A leucine on a helix near the C-terminus marks the site studied on the bacterial XisI protein, with aromatic and acidic residues on the neighbouring loops. A nanobody was modelled against this surface. All structures and effects described here were computed, and none came from a binding experiment.

Target: MDKLNQYQTIIQDLLLEHAKTKPAYGDIEVDVSFDAERHHYQIWHTGWLQKRWVHHCPMHFTIRNNKIWLLANSTEYDLAQELVEQGVPKQDIVLGFHPSYMRELSDYAVG

Starting nanobody: QVQLQESGGGLVQAGGSLRLSCAASGNEYGIKIMGWYRQAPGKEREFVAAINYKGKTEYADSVKGRFTISRDNAKNTVYLQMNSLKPEDTAVYYCASENERYWGQGTQVTVSS

Predicted complex (target, then binder):
């Protein structure tokens, strides 16, 4: 079994589903950005909310050593749990936005 | 939306004790780790302690043995018992959720010598 291909598909499908929902306010575009060679998978929000330029990445995954690293989640969705629901073992998920001492407190892998 | 509200700060003499509380309210996004951070004037915010929903804890080296973090899951409240306080513990203490998405407004702790 090729974990890398399986995890890439799970991540891409998850992000494409989330990208169908736009922010409720503003003139904000939602785009996916997939780099399958470097294994970075992102959603980007860009646009204007009133007089403020919005430019941020609410969701970001990478794959390292056959584990999925969640590098950004500024949403209310539990993205790590969504991966578990798609069949990813908790030991293959790393909450990368946490420092190592916080990862020791999670149900997911330290690294 | 999650709201975090700290309480229990104040002025205390060195060697004294304080107990901080952080009450969480709002949706059940599944906050699994809660933590305390502090910031002294002119300094960067620093980690103090964290606890997960199963009761496992982590502490900054500077507070180990003096501070105890605990959690009451029925009340969605996290506590920080601060003993043997030192003037260097003087700071605004913030409660924060995992991933640091939600922050309380802070409570001042002042330790006089």
């Amino acid at each position: 079994m090729d974990k890398l291909n399986q995890y890439q598909t799970i991540i891409q499908d998850l992000l494409l589903e989330h990208a169908k929902t736009k922010p409720a306010y503003g003139d904000i575009e939602v785009d996916v950005s997939f780099d399958a060679e470097r294994h970075h998978y992102q959603i980007w929000h860009t646009g204007w909310l009133q007089k403020r330029w919005v430019h941020h990445c609410p969701m970001h995954f990478t794959i390292r050593n056959n584990k999925i690293w969640l590098l950004a989640n500024s949403t209310e969705y539990d993205l790590a749990q969504e991966l578990v629901e798609q069949g990813v073992p908790k030991q293959d998920i790393v909450l990368g936005f946490h420092p190592s001492y916080m990862r020791e407190l999670s149900d997911y892998a330290v690294g | 939306q999650v709201q975090l509200q700290e309480s229990g700060g104040g002025l205390v003499q060195a060697g004294g004790s304080l107990r901080l509380s952080c009450a969480a309210s709002g949706n059940e996004y599944g906050i699994k780790i809660m933590g305390w951070y502090r910031q002294a004037p002119g300094k960067e915010r620093e980690f103090v302690a964290a606890i997960n929903y199963k009761g496992k804890t982590e502490y900054a080296d500077s507070v180990k043995g003096r501070f105890t973090i605990s959690r009451d899951n029925a009340k969605n409240t996290v506590y920080l018992q601060m003993n043997s306080l030192k003037p260097e513990d003087t700071a605004v203490y913030y409660c924060a959720s995992e991933n640091e998405r939600y922050w309380g407004q802070g409570t001042q702790v002042t330790v006089s010598s």

Residues are numbered sequentially along each chain, without an antibody numbering scheme. All changes were made in the nanobody, each time to the baseline, meaning the best design up to that point.

## Step 1: E28K, E58K, E98A

In the starting design, E28 in CDR1 had no stable contact, E58 in CDR2 lay against target L105, and E98 in CDR3 grazed target H98. With all three changed, computed binding went up, and the variant became the baseline.

K58 kept the L105 contact and formed a salt bridge with target E104. A98 hydrogen-bonded through its backbone to target H98 and packed against target M102, as did framework F47. K28 found no partner. Charge pairing and a closer fit at M102 were both plausible causes.

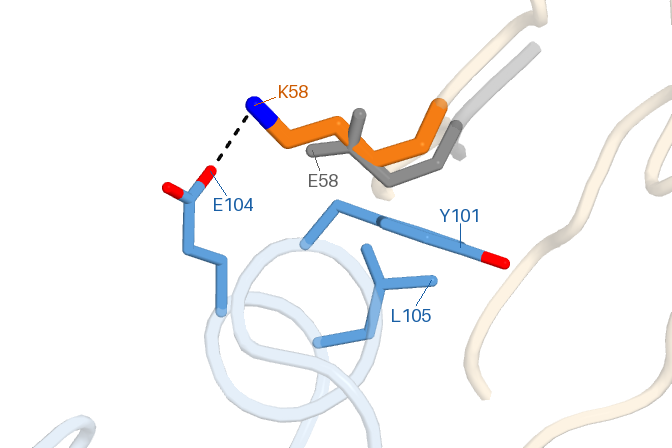
E58K beside target Y101, E104 and L105, with the old side chain gray, the new one orange and target residues blue. Dashes in these pictures mark polar contacts in a single prediction; only those that persist from model to model count as bonds in the text.

## Step 2: A98I

A98I enlarged the alanine that met target H98 and M102. Predicted affinity was lower, and the alanine stayed. No reliable pose emerged, perhaps because a branched side chain did not fit where the backbone approached H98.

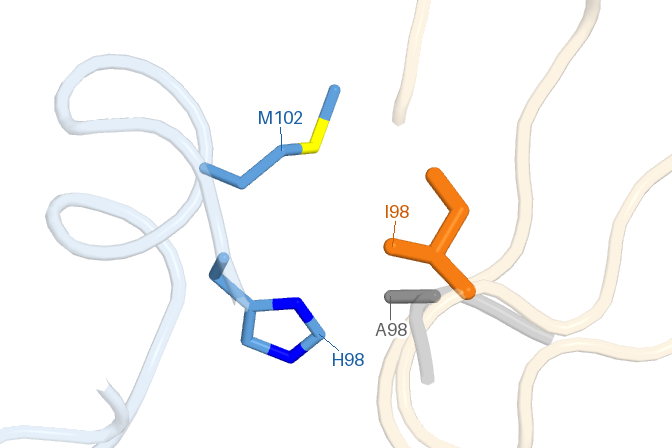
A98I with target H98 and M102.

## Step 3: I33T, I51D, T57W

I33 in CDR1 rested on target L105 and S106, while I51 and T57 in CDR2 only brushed L105. The three changes were predicted to be severely damaging and were discarded. The complex could not be modelled with confidence. Threonine offered less nonpolar surface, and aspartate at the usually buried position 51 may have disturbed the nanobody itself.

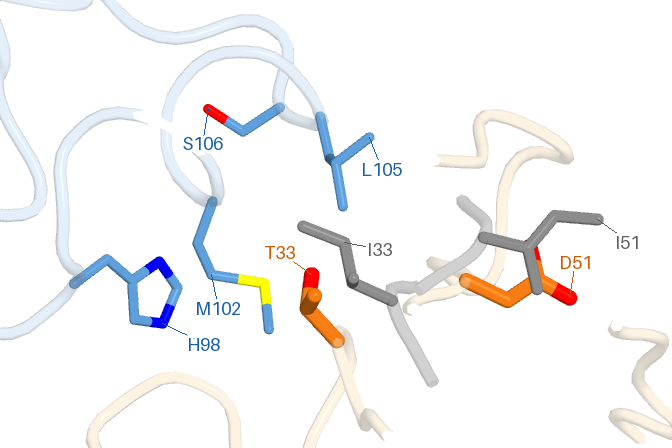
I33T and I51D with target H98, M102, L105 and S106.

## Step 4: I33A, K56I, R101Y

Besides I33, this step replaced K56, which touched target L105 and hydrogen-bonded to the E104 backbone, and R101, which bonded to the target T75 backbone and paired with E76. Computed binding fell sharply. The variant had no dependable pose and was dropped. It had given up nonpolar bulk and positive hydrogen-bond donors together, so the cause was not isolated.

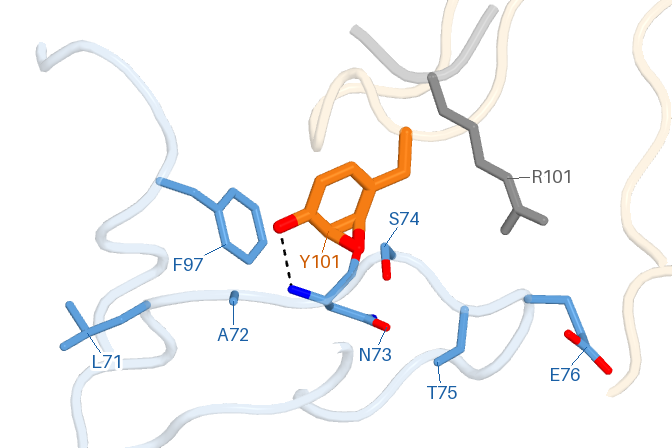
R101Y near target N73, T75, E76 and F97.

## Step 5: A50R, N52G

In CDR2, A50 sat against target M102, and N52 contacted target L105 and hydrogen-bonded to its backbone. The variant was a much poorer predicted binder and was not kept. Its placement was uncertain. Arginine may have been too large and polar beside the methionine, and glycine had no side chain to supply the hydrogen bond.

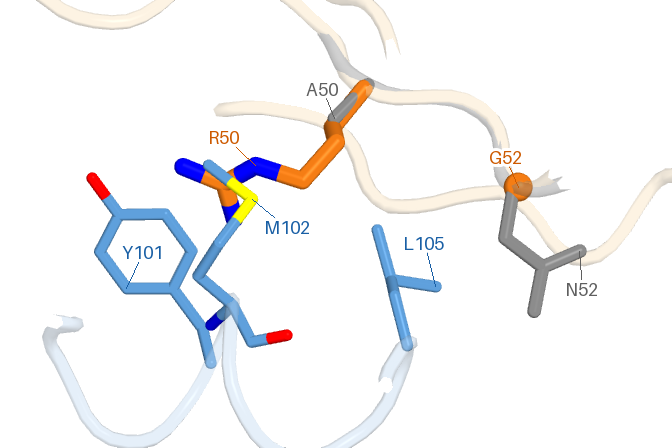
A50R and N52G, overlaid on the earlier pose, with target Y101, M102 and L105.

## Step 6: A50I, K56F, N99G

These changes replaced A50 at target M102, K56 at target E104 and L105, and N99, which lightly touched target F97 and H98. They were predicted to be very harmful, leaving the baseline in place. No trustworthy pose was found. Crowding at position 50 was one possibility, this time from a nonpolar residue.

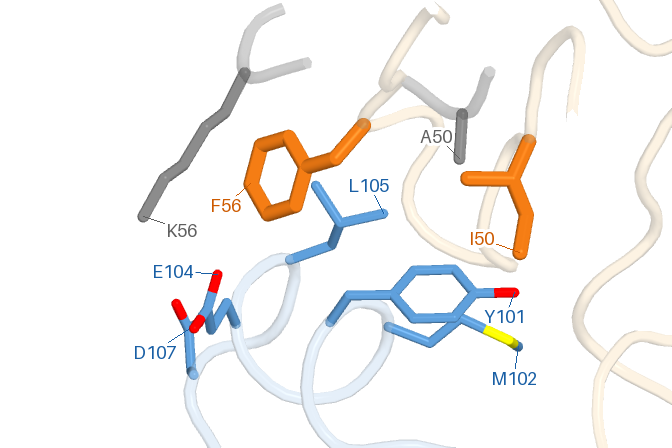
A50I and K56F with target Y101, M102, E104, L105 and D107.

## Step 7: A98S

A98S added a hydroxyl to the alanine lying against target H98 and M102. Computed binding went down, so A98 was retained. Serine preserved the backbone hydrogen bond to H98, but M102 lost its packing with this position and with nanobody F47 and A50. Together with A98I, this suggested a preference for a side chain both small and nonpolar.

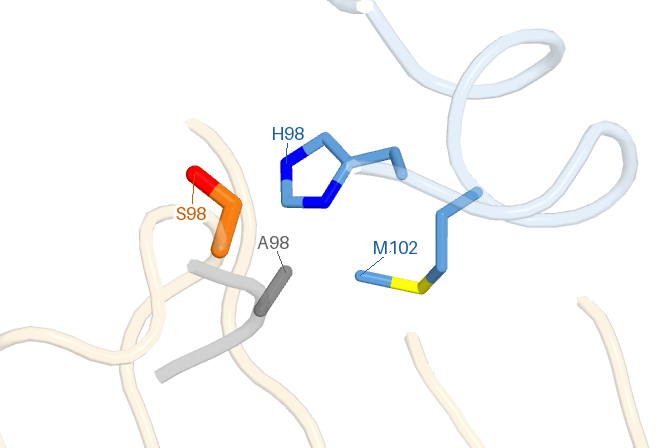
A98S with target H98 and M102.

## Step 8: K28E, K32R

In CDR1, K28 had no lasting contact and K32 formed a salt bridge with target D107. Restoring glutamate at 28 and placing arginine at 32 was predicted to be advantageous, and both were carried forward.

R32 paired with target D78 instead, and E28 met target S74. Nanobody Y29 settled against target N73 and D78, with a backbone-to-backbone hydrogen bond to T75. Anchoring CDR1 on this loop apparently outweighed the loss of packing by I33 and N52 and of the hydrogen bond from Y53 to target D107.

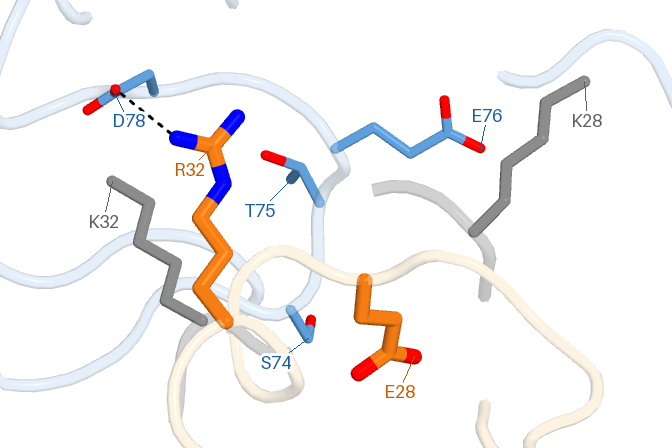
K32R and K28E with target S74, T75, E76 and D78, the old binder overlaid on the new pose.

## Step 9: Y29H, N99D, E100V

Y29 now lay across target N73, D78 and F97, N99 also touched F97, and E100 hydrogen-bonded to target Y101. After their replacement, predicted affinity was far lower, and the variant was set aside.

The pose shifted, H29 and V100 had no stable partners, and D99 only skimmed target H98. R32 left D78 for D107, close to the like-charged target K90. Release of CDR1 probably contributed.

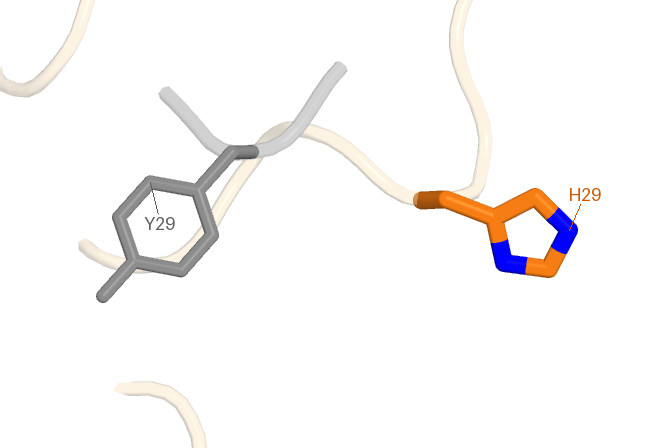
Y29H, with the old binder overlaid on the new pose and no target residue close enough to draw.

## Step 10: A50H, Y53R, N99V

A50 contacted target M102, Y53 grazed target D78, and N99 rested on target F97. Changing them was predicted to be highly damaging, and the baseline stood. The pose was unresolved. Every enlargement of A50 had fared this way, consistent with limited room, although each came with other changes.

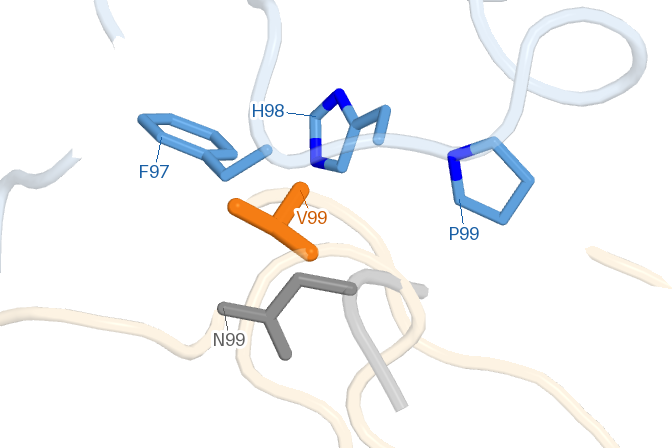
N99V, overlaid on the earlier pose, with target F97, H98 and P99.

## Step 11: I33L, T57F

I33 packed against target H98 and L105, and T57 lay at the edge of L105. Computed binding dropped steeply, and neither change was kept. No convincing pose was obtained. Since leucine is as large and nonpolar as isoleucine, shape may have mattered at 33, but the added ring at 57 could equally have been responsible.

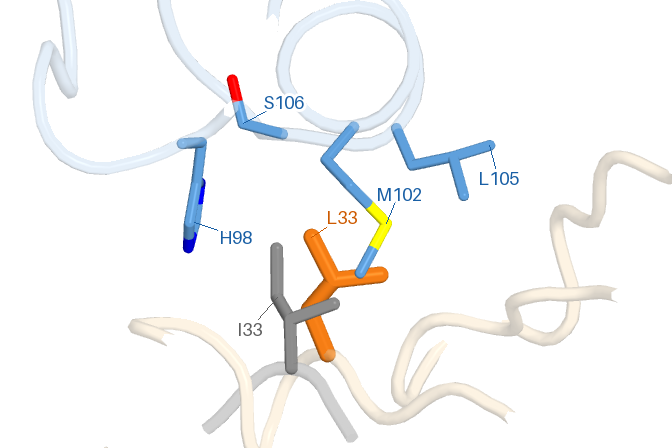
I33L with target H98, M102, L105 and S106.

## Step 12: E28K, G30L

E28 touched target S74, and G30 had only a glancing contact with target N73. The pair of changes was predicted to be tolerated but brought no gain, so the baseline remained.

K28 lost S74, L30 stayed peripheral, and Y29 lost its bond to target T75. Nanobody N27 bonded to that backbone instead, and I33 and N52 regained packing, which may have balanced the losses.

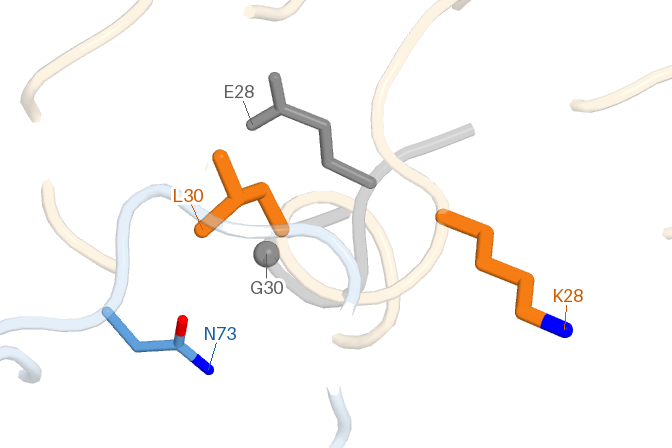
E28K and G30L with target N73, the old binder overlaid on the new pose.

## Step 13: Y29K

Y29K alone replaced the ring that covered target N73, D78 and F97 and whose backbone bonded to T75. The variant was a poorer predicted binder, and tyrosine stayed.

Lysine made no stable contact despite the acidic D78 nearby. E28 lost target S74, and R32 switched from D78 to D107. The tyrosine therefore appeared to help hold its neighbours on this loop.

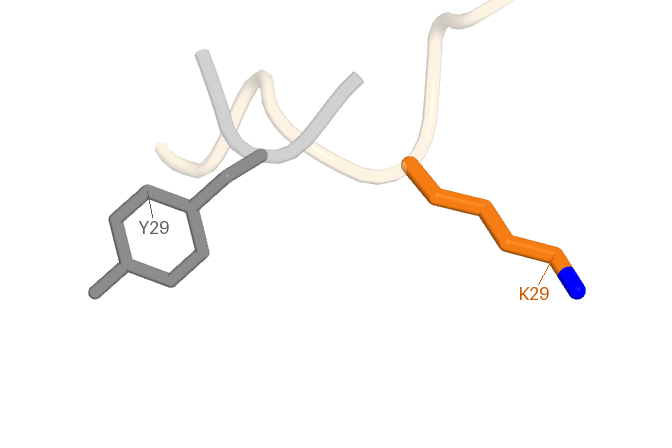
Y29K, with the old binder overlaid on the new pose and no target residue within drawing range.

## Step 14: E100F, R101S

In CDR3, E100 hydrogen-bonded to target Y101, while R101 by now only brushed target H56. Predicted affinity was much lower with both changed, and they were rejected. F100 packed on target P99 in place of the hydrogen bond, S101 had no lasting partner, and E28 lost target S74. The new nonpolar contact apparently did not compensate.

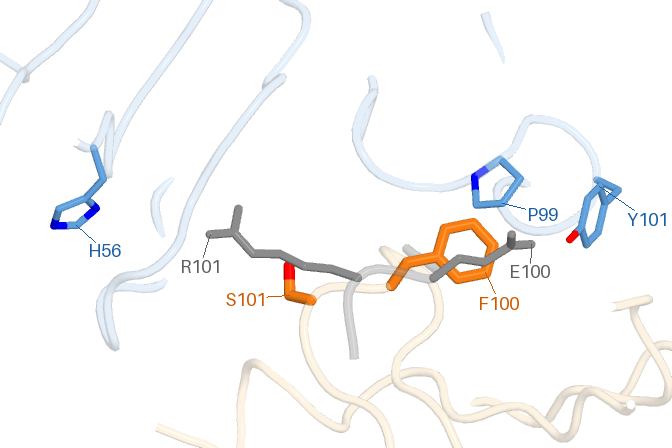
E100F and R101S with target H56, P99 and Y101.

## Step 15: R101S

R101S was then made alone, removing the arginine that grazed target H56. It was predicted to be harmful and was not adopted. Serine made no stable contact, and framework Y37 gained a hydrogen bond to target Y101, so the contacts did not explain the decline. The larger drop in step 14 implied an additional cost from E100F.

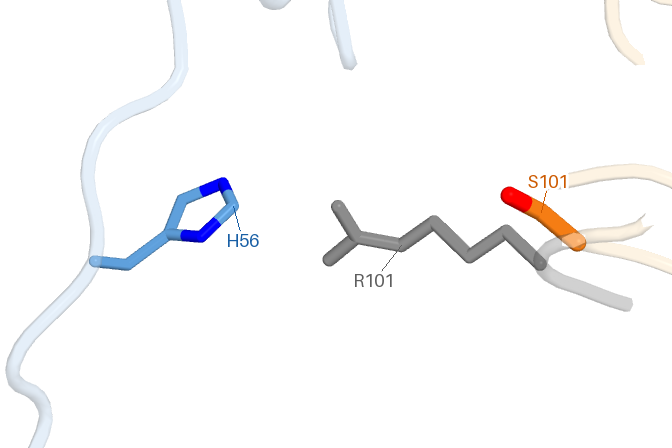
R101S with target H56.

## Step 16: Y29E, N52S, K56I

Y29 lay on target N73, D78 and F97, while N52 and K56 hydrogen-bonded to the backbones of target L105 and E104, respectively. Computed binding went down, and the baseline was unchanged.

E29 kept the tyrosine's contacts and added hydrogen bonds to target N73 and the L79 backbone, but sat near the like-charged D78. S52 and I56 touched L105 without the former hydrogen bonds, and K54 approached target K90. Repulsion and lost bonds could both have contributed.

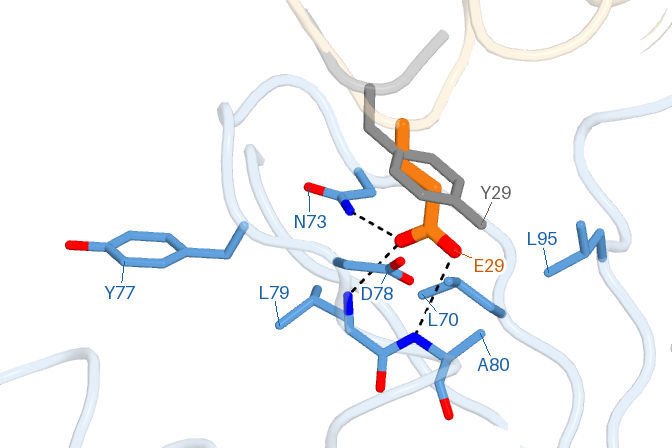
Y29E with target N73, Y77, D78, L79 and L95.

## Step 17: N27Y

N27 in CDR1 rested against target E76. N27Y was predicted to be helpful and was kept. Tyrosine contacted the same glutamate, while R32 lost its packing on target D78 but retained the salt bridge. The ring may have covered E76 more fully, although no new partner accounted for the gain.

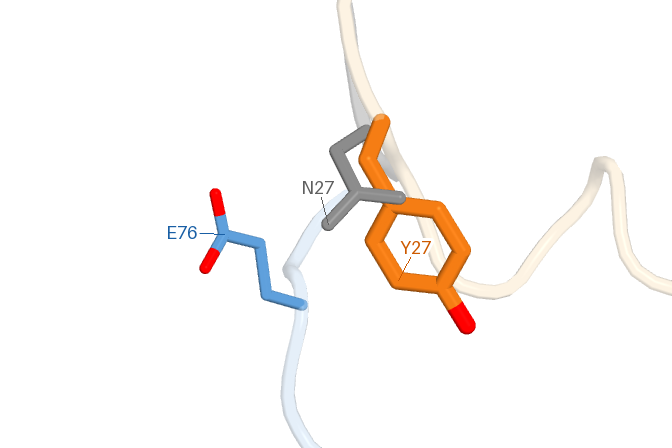
N27Y with target E76.

## The resulting design

The design from step 17 was the best overall, carrying N27Y, K32R, E58K and E98A. It was a far better predicted binder than the start, with moderate confidence in the modelled interface.

Final nanobody: QVQLQESGGGLVQAGGSLRLSCAASGYEYGIRIMGWYRQAPGKEREFVAAINYKGKTKYADSVKGRFTISRDNAKNTVYLQMNSLKPEDTAVYYCASANERYWGQGTQVTVSS

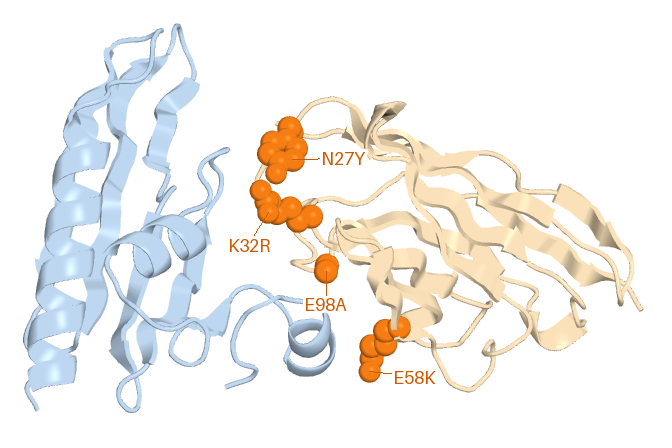
The final complex, with the target pale blue, the binder pale orange and side chains that differ from the start as orange spheres.

## What the predictions favored

At target M102 and L105, the predictions favored close nonpolar packing from nanobody A50, A98, I33 and F47, with N52 and K56 hydrogen-bonding to the target backbone. Around this patch they favored positive residues facing the target's acids: R32 at D78, K54 at D107 and K58 at E104. On the target loop from N73 to D78, they favored tyrosines at nanobody positions 27 and 29, with N99 joining Y29 on target F97.

Single changes argued against a branched or polar residue at 98, lysine at 29 and serine at 101. Less directly, combined changes argued against enlarging A50, replacing I33 or E100, or giving up the hydrogen bonds of N52 and K56.